The target is a winged helix-turn-helix transcriptional regulator from Oscillospiraceae.

Target sequence: MGQEVLDAFWKSNDRIYNENTLLYHRLARACGLPDCAFWLLYTLRSEEAPLTQTQLSEQLSLPKQTVNSALKKLVEEGVLRLEAADGNLKNKRVCLTEAGEAFLRRTVDRVFGVESAAAARLTEEERSALVALSQKLLDAFRAETEAFLQTAAIGD

Starting nanobody sequence: DVQLVESGGGLVQPGGSLRLSCAASGFIFSLYAMGWFRQAPGKEREFIGSILPADDFTFYAVSEKGRFTISRDNSKNTLYLQMNSLRPEDTAVYYCAAASLRRGGLFGYWGQGTLVTVSS

A model of the two together, with the target as the first chain:
Amino acid sequence: MGQEVLDAFWKSNDRIYNENTLLYHRLARACGLPDCAFWLLYTLRSEEAPLTQTQLSEQLSLPKQTVNSALKKLVEEGVLRLEAADGNLKNKRVCLTEAGEAFLRRTVDRVFGVESAAAARLTEEERSALVALSQKLLDAFRAETEAFLQTAAIGD
Amino acid sequence: DVQLVESGGGLVQPGGSLRLSCAASGFIFSLYAMGWFRQAPGKEREFIGSILPADDFTFYAVSEKGRFTISRDNSKNTLYLQMNSLRPEDTAVYYCAAASLRRGGLFGYWGQGTLVTVSS
């Protein structure tokens, strides 16, 4: 009985994660974007100030080469432009063009609308509980992961 | 100060129509997503739908199925809800709400509500 409940938890958690990932893939396709470009623009649009190329790579948890390839295509398409930041020509600031702004209003902003409409179906208490429990699980997983890796490094 | 003031509620018979308005002030209306919610007696608040600021793109809860239409007039800072084919189950307090649309922004500004009663 208890083992079946525990097994159901991890299977449900995995299914929820996988289905959420597929929904975002479908939204990216609806925007006419490959996934990397979608998440790059999504992240850029989520911030109040322009991000550097390094900050984007860090936030997306993607290799710099992958991020730079997607950026290059978006610049060639006239969606983005790059500016030098504080004299650093290798870590440029990523900015929207006027055409890029118009494009995001009909694409990424509509995805934000989907997210807002979905979240609006929950009460404030339900949203708070979801965040709190998700954070609690993450903190526990981080602690167990770090403990395991410390032991594995020593055992080598 | 942000203010949202709903109007247009009242008593209407089943099958009738009603148009609600929400007058907004204290923020740049054209930059905000606007939404309608309702709360029937003894029930949790229910999302009806929302409308985006720039292109007036709309989202509707599945339960509404084309009976309700959300619109906005940015020149008048006013949000509208057209309700058709009203049923007794639509009896509720109707709330206007506003959200800054940055990464699925939550509705944080609320009106006082306007009562709609659908009864013969």

None of these binders has been made or tested; their structures and binding effects are all predictions.

## Trial 1: Ala33Ile

We begin with Ala33Ile in the binder's CDR1, where alanine has no steady contact with the target. Predicted affinity rises sharply, and this variant becomes our reference. The isoleucine only grazes target Ser116, so contacts hardly explain the gain. It may fill space or brace the neighboring loops.

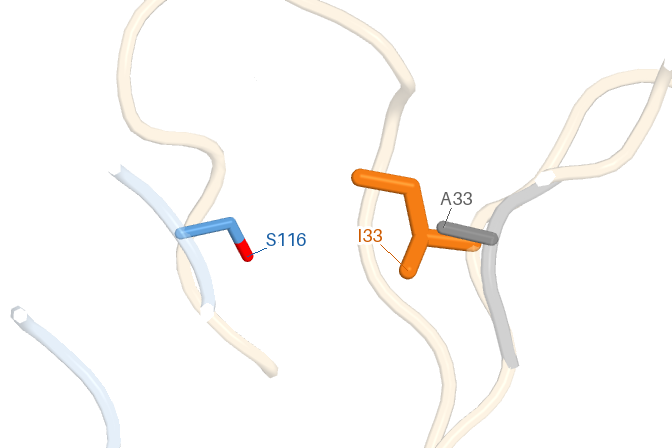
Ala33Ile beside target Ser116, with the old side chain gray, the new one orange and target residues blue. Only one of the repeated predictions is pictured each time, with dashes for its possible hydrogen bonds; only those that persist from model to model count as bonds in the text.

## Trial 2: Ser50Thr/Leu52Phe/Phe59Lys/Arg103Ser

Now take four swaps together. In CDR2, Ser50 brushes target Ala117, Leu52 rests on target Arg110, and Phe59 covers target Gly113, Val114 and Ala117. In CDR3, Arg103 hydrogen-bonds to target Tyr42 and lies against it and Phe112. The variant ranks far worse than the reference. It has no reliable bound arrangement, and we cannot single out a culprit.

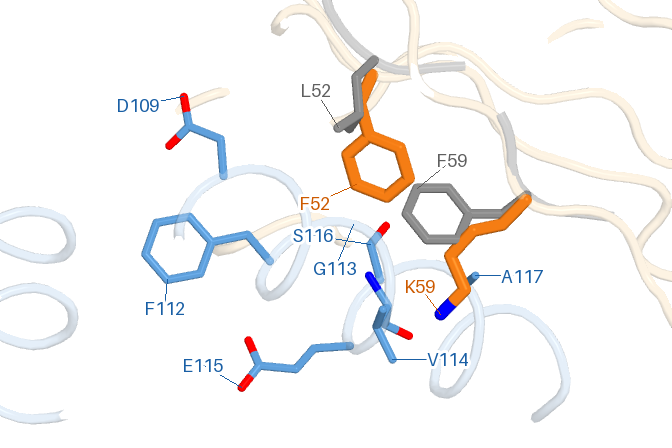
Phe59Lys and Leu52Phe overlaid on the earlier pose, near target Asp109 and Phe112 through Ala117.

## Trial 3: Ser50Asn

Ser50Asn changes only the small CDR2 residue that brushes target Ala117. Predicted binding is greatly reduced. Asparagine skims target Gly113, Ser116 and Ala117, while binder Leu52 gains target Asp109 and framework Phe47 loses target Arg121. Perhaps the larger amide sits too near the helix without a hydrogen-bond partner.

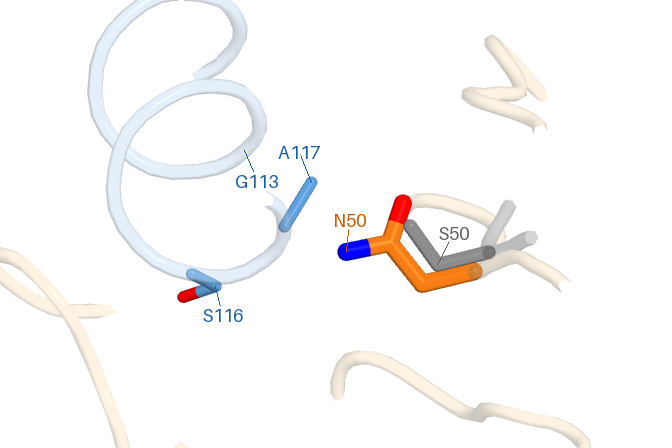
Ser50Asn with target Gly113, Ser116 and Ala117.

## Trial 4: Phe59Val

Next, Phe59Val replaces the CDR2 ring lying across target Gly113, Val114 and Ala117. This variant underperforms the reference in silico. Valine reaches only Ala117 of those three, although binder Leu52 picks up target Asp109. Glycine and alanine leave a flat patch on a helix, which a broad ring probably covers better than a short branch.

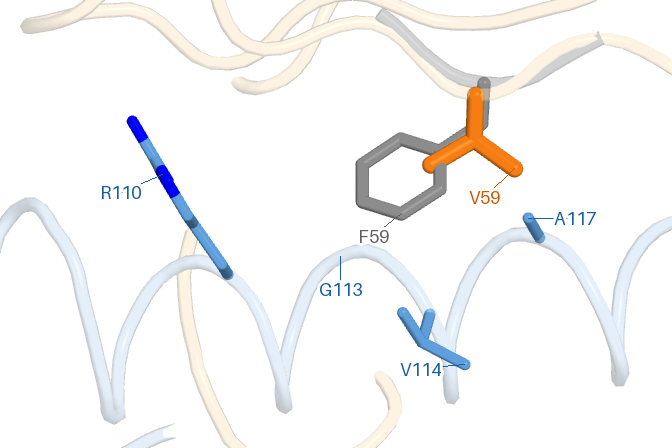
Phe59Val with target Arg110, Gly113, Val114 and Ala117.

## Trial 5: Phe59Trp/Leu101Tyr/Gly105Tyr/Leu106Gln

Here the same ring changes along with three CDR3 residues. In the reference, Leu101 touches target Asp109, the Gly105 backbone hydrogen-bonds to target Ser116, and Leu106 leans on target Arg127. Predicted affinity falls steeply, and the binder cannot be placed with confidence. Three larger side chains may crowd the interface, but their effects are inseparable.

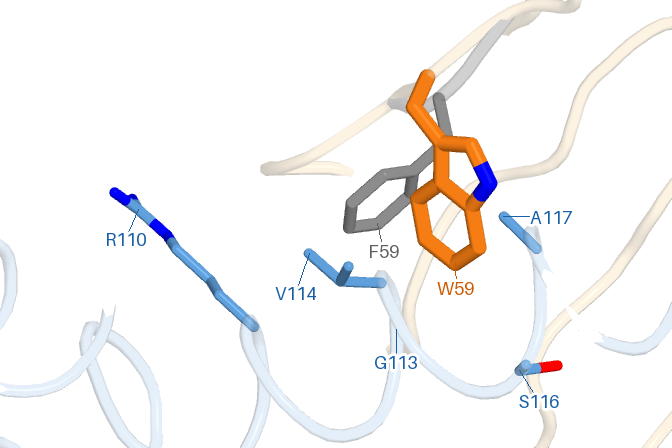
Phe59Trp overlaid on the earlier pose, near target Gly113, Val114 and Ala117.

## Trial 6: Leu101Trp

Staying in CDR3, Leu101Trp replaces the leucine against target Asp109. It ranks worse than the reference. Tryptophan settles on target Arg45 and Phe112 instead. Both are reasonable partners for an aromatic ring, but they apparently do not compensate for the fit of the smaller leucine.

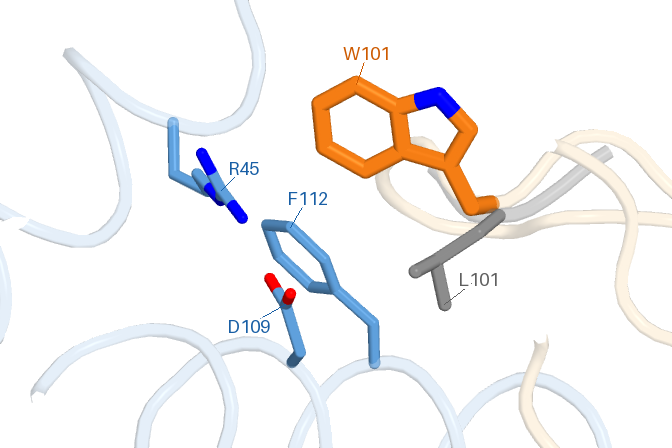
Leu101Trp with target Arg45, Asp109 and Phe112.

## Trial 7: Phe57Met

Back in CDR2, Phe57Met exchanges a ring resting on target Arg110 for a flexible chain. Predicted binding is essentially unchanged, and we keep the reference. Methionine holds the same contact, suggesting that nonpolar bulk is enough. In the framework, Glu44 is no longer near the like charge of target Glu126, and Phe47 loses target Arg121.

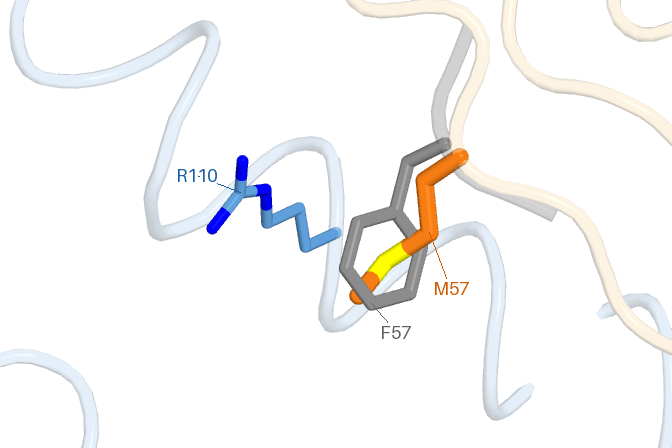
Phe57Met beside target Arg110.

## Trial 8: Phe59Gln

Phe59Gln puts an amide where the ring spans target Gly113, Val114 and Ala117. In silico, it underperforms the reference by a wide margin. Only the contact with target Ala117 survives, and binder Phe47 loses target Arg121. Valine has the same reach at a smaller cost, so polarity probably adds to the penalty of lost coverage.

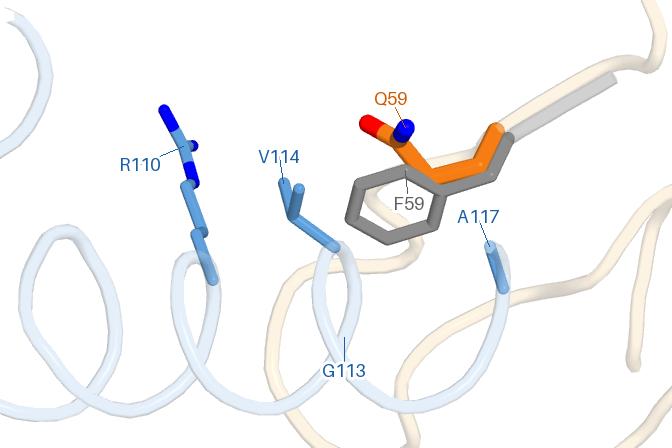
Phe59Gln with target Arg110, Gly113, Val114 and Ala117.

## Trial 9: Asp55Tyr

Consider Asp55Tyr, at the CDR2 aspartate that forms a salt bridge with target Arg110. Predicted affinity falls. Tyrosine lies against target Arg105 and Arg106, but the bridge is gone. So are the contacts of binder Phe47, Arg103 and Gly104 with target Arg121, Phe112 and Glu115, respectively. The new packing seems a poor trade.

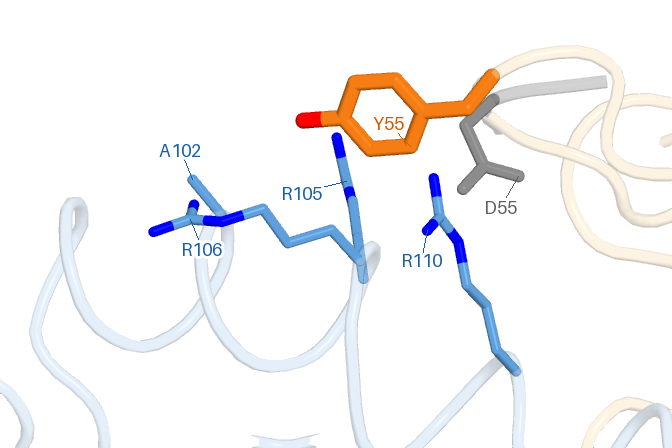
Asp55Tyr with target Arg105, Arg106 and Arg110.

## Trial 10: Arg102Asn

Arg102Asn alters a CDR3 residue in glancing contact with target Phe112. The variant ranks about level with the reference, which stays. Asparagine touches the same ring just as lightly, so the charge seems dispensable here. Notice that binder Phe47 loses target Arg121 again, which makes that loss a weak explanation elsewhere.

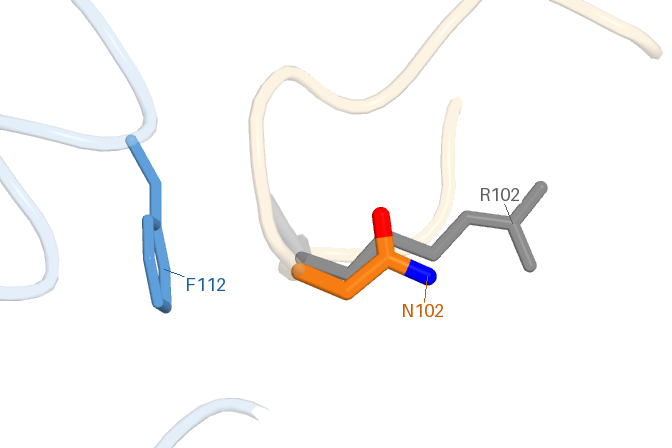
Arg102Asn beside target Phe112.

## Trial 11: Asp55Met

With Asp55Met, we return to the salt-bridge partner of target Arg110. Predicted binding is reduced. Methionine finds no lasting contact, and binder Phe47, Ala54 and Arg103 let go of target Arg121, Arg105 and Phe112, respectively. Two different neutral replacements now point the same way: the negative charge likely matters.

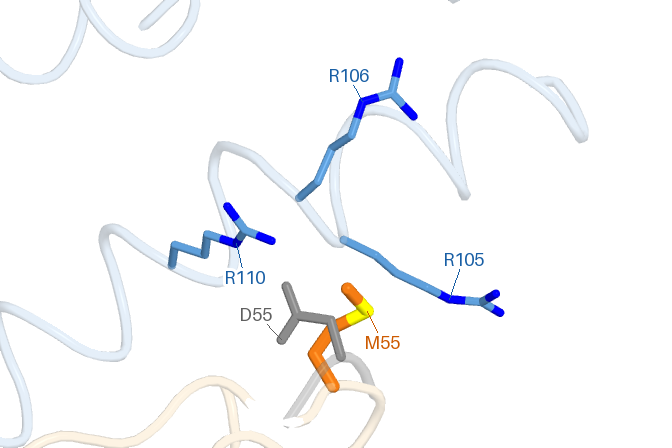
Asp55Met with target Arg105, Arg106 and Arg110.

## Trial 12: Gly104Leu

Gly104Leu adds a side chain where the CDR3 backbone hydrogen-bonds to target Glu115. It ranks far worse than the reference. The bond survives and leucine even packs against that glutamate, though binder Arg103 loses target Phe112, alongside the framework changes seen with Phe57Met. The contacts don't explain so large a drop; the loop may need glycine's backbone freedom.

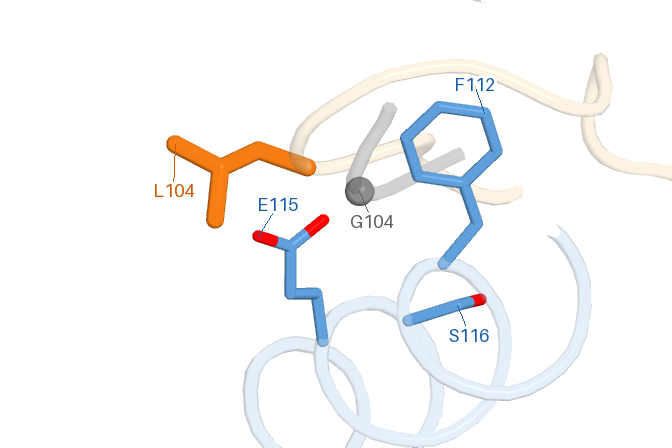
Gly104Leu with target Phe112, Glu115 and Ser116.

## Trial 13: Leu101Ser/Arg102Lys/Gly105Leu/Gly108Ser

These swaps all lie in CDR3. Leu101 meets target Asp109, Arg102 grazes target Phe112, Gly105 bonds to target Ser116, and Gly108 has no steady partner. Predicted binding is much reduced, and no dependable complex emerges. Replacing two glycines could reshape the loop, though this trial cannot isolate that.

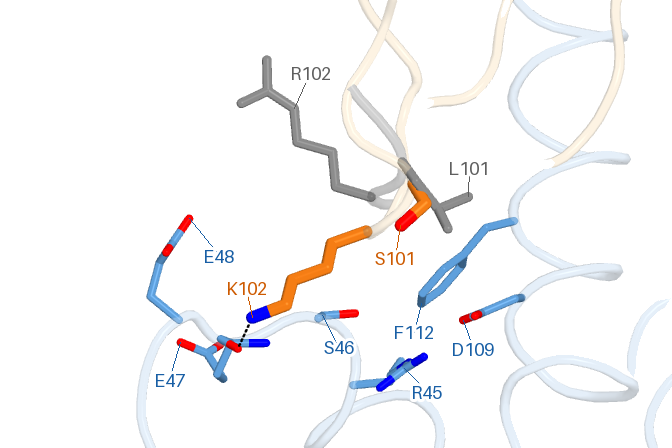
Leu101Ser and Arg102Lys with target Arg45 through Glu48, Asp109 and Phe112.

## Trial 14: Phe57Arg/Phe59Tyr/Leu101Ile/Arg102Tyr

This set spans CDR2 and CDR3. Binder Phe57 and Phe59 cover the target helix from Arg110 to Ala117, while Leu101 meets target Asp109 and Arg102 brushes target Phe112. The combination underperforms heavily in silico, with its placement left uncertain. Repulsion between binder Arg57 and target Arg110 is one possible contributor.

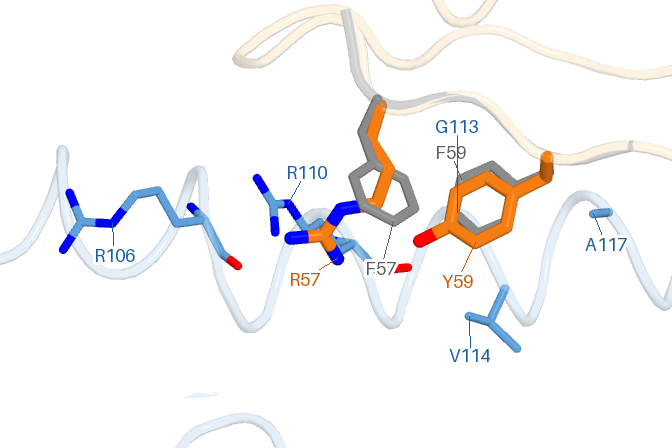
Phe59Tyr and Phe57Arg overlaid on the earlier pose, near target Arg110, Gly113, Val114 and Ala117.

## Trial 15: Phe57Glu

Phe57Glu places an acid where the CDR2 ring rests on target Arg110. Predicted affinity falls sharply. Glutamate does form a salt bridge with that arginine, while binder Ala54 loses target Arg105. Since methionine is tolerated, this position probably needs nonpolar packing, with binder Asp55 already supplying the countercharge.

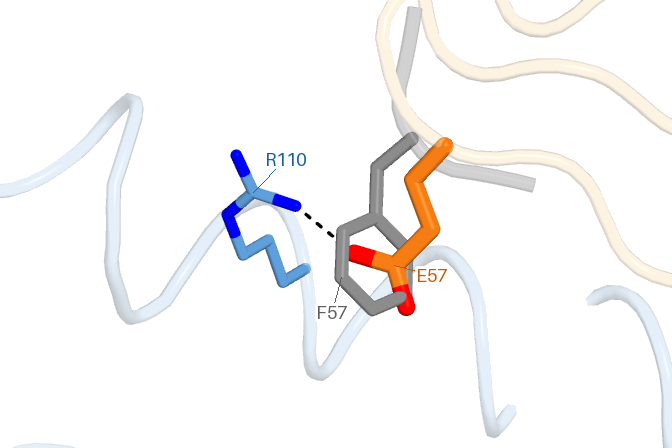
Phe57Glu beside target Arg110.

## Trial 16: Ser100Lys

Ser100Lys lengthens a CDR3 residue with no steady target contact. It outperforms the reference in silico and takes its place, so we carry Ala33Ile/Ser100Lys forward. Lysine just reaches Glu48 in a target loop. Opposite charges plausibly help, although the contact is slight.

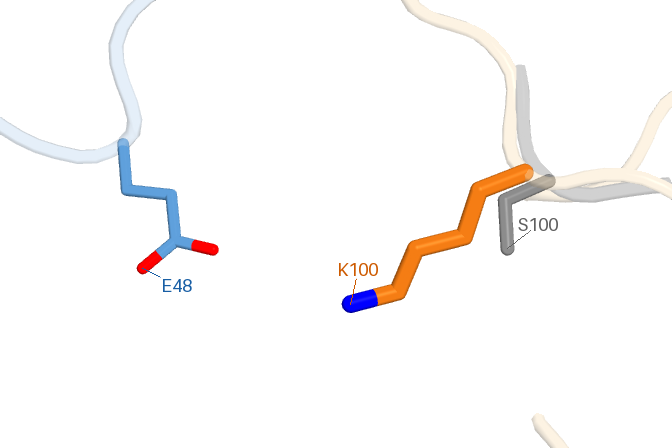
Ser100Lys beside target Glu48.

## Trial 17: Ile28Thr/Ser30Asn/Arg103Glu/Leu106Ile

Here two swaps fall in CDR1, where Ile28 and Ser30 have no steady target contact. In CDR3, Arg103 lies against target Tyr42, Ser46 and Phe112, and Leu106 against target Arg127. The variant ranks better and becomes the reference.

The CDR1 residues still lack partners, and Ile106 keeps target Arg127. Glu103 gives up the arginine's packing and sits near the like charge of target Glu48, while binder Gly104 loses its bond to target Glu115. However, binder Arg102 now packs against target Arg45 and hydrogen-bonds to its backbone, despite their shared charge. That rearrangement may outweigh the losses, but no single swap can take the credit.

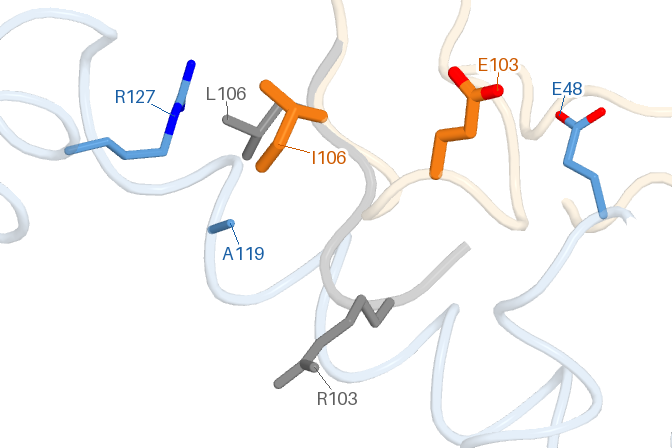
Arg103Glu and Leu106Ile with target Glu48, Ala119 and Arg127, the old binder overlaid on the new pose.

## What the predictions favor

The best design overall carries Ile28Thr/Ser30Asn/Ala33Ile/Ser100Lys/Arg103Glu/Leu106Ile. It ranks far better than the start, and its interface is confidently predicted.

Final sequence: DVQLVESGGGLVQPGGSLRLSCAASGFTFNLYIMGWFRQAPGKEREFIGSILPADDFTFYAVSEKGRFTISRDNSKNTLYLQMNSLRPEDTAVYYCAAAKLREGGIFGYWGQGTLVTVSS

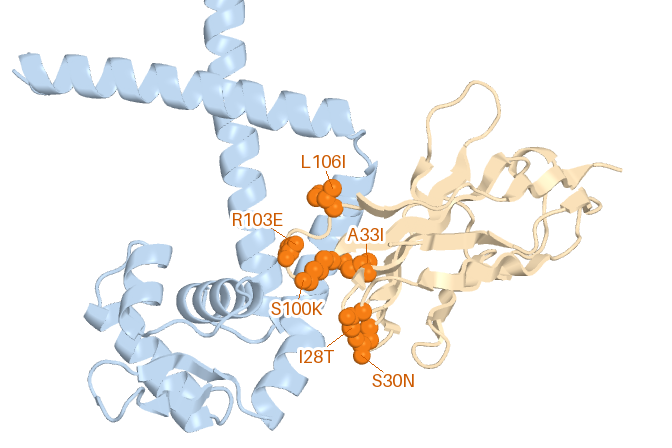
The final complex, with the target pale blue, the binder pale orange and side chains that differ from the start as orange spheres.

So what does this target want? The predictions favor nonpolar cover along its helix: binder Phe59 over target Gly113, Val114 and Ala117, with binder Phe37, Phe47 and Phe107, never varied here, around target Ala120. At target Arg110, they favor a charge from binder Asp55 and packing from Leu52 and either phenylalanine or methionine at 57. Isoleucine is strongly preferred to alanine at binder position 33, despite little direct contact.

In CDR3, the favored design keeps Leu101 against target Asp109 and Phe112, glycines at 104 and 105, and an aliphatic residue at 106 against target Arg127. Its Lys100 forms a salt bridge with target Glu48, and its Arg102 bonds to the backbone of target Arg45 and Glu47.

On the binder, the predictions argue against a small or polar residue at 59, a neutral one at 55, asparagine at 50, glutamate at 57, tryptophan at 101 and leucine at 104. Those last three all make new contacts and still lower predicted affinity, so weigh each new contact against what the old residue provides.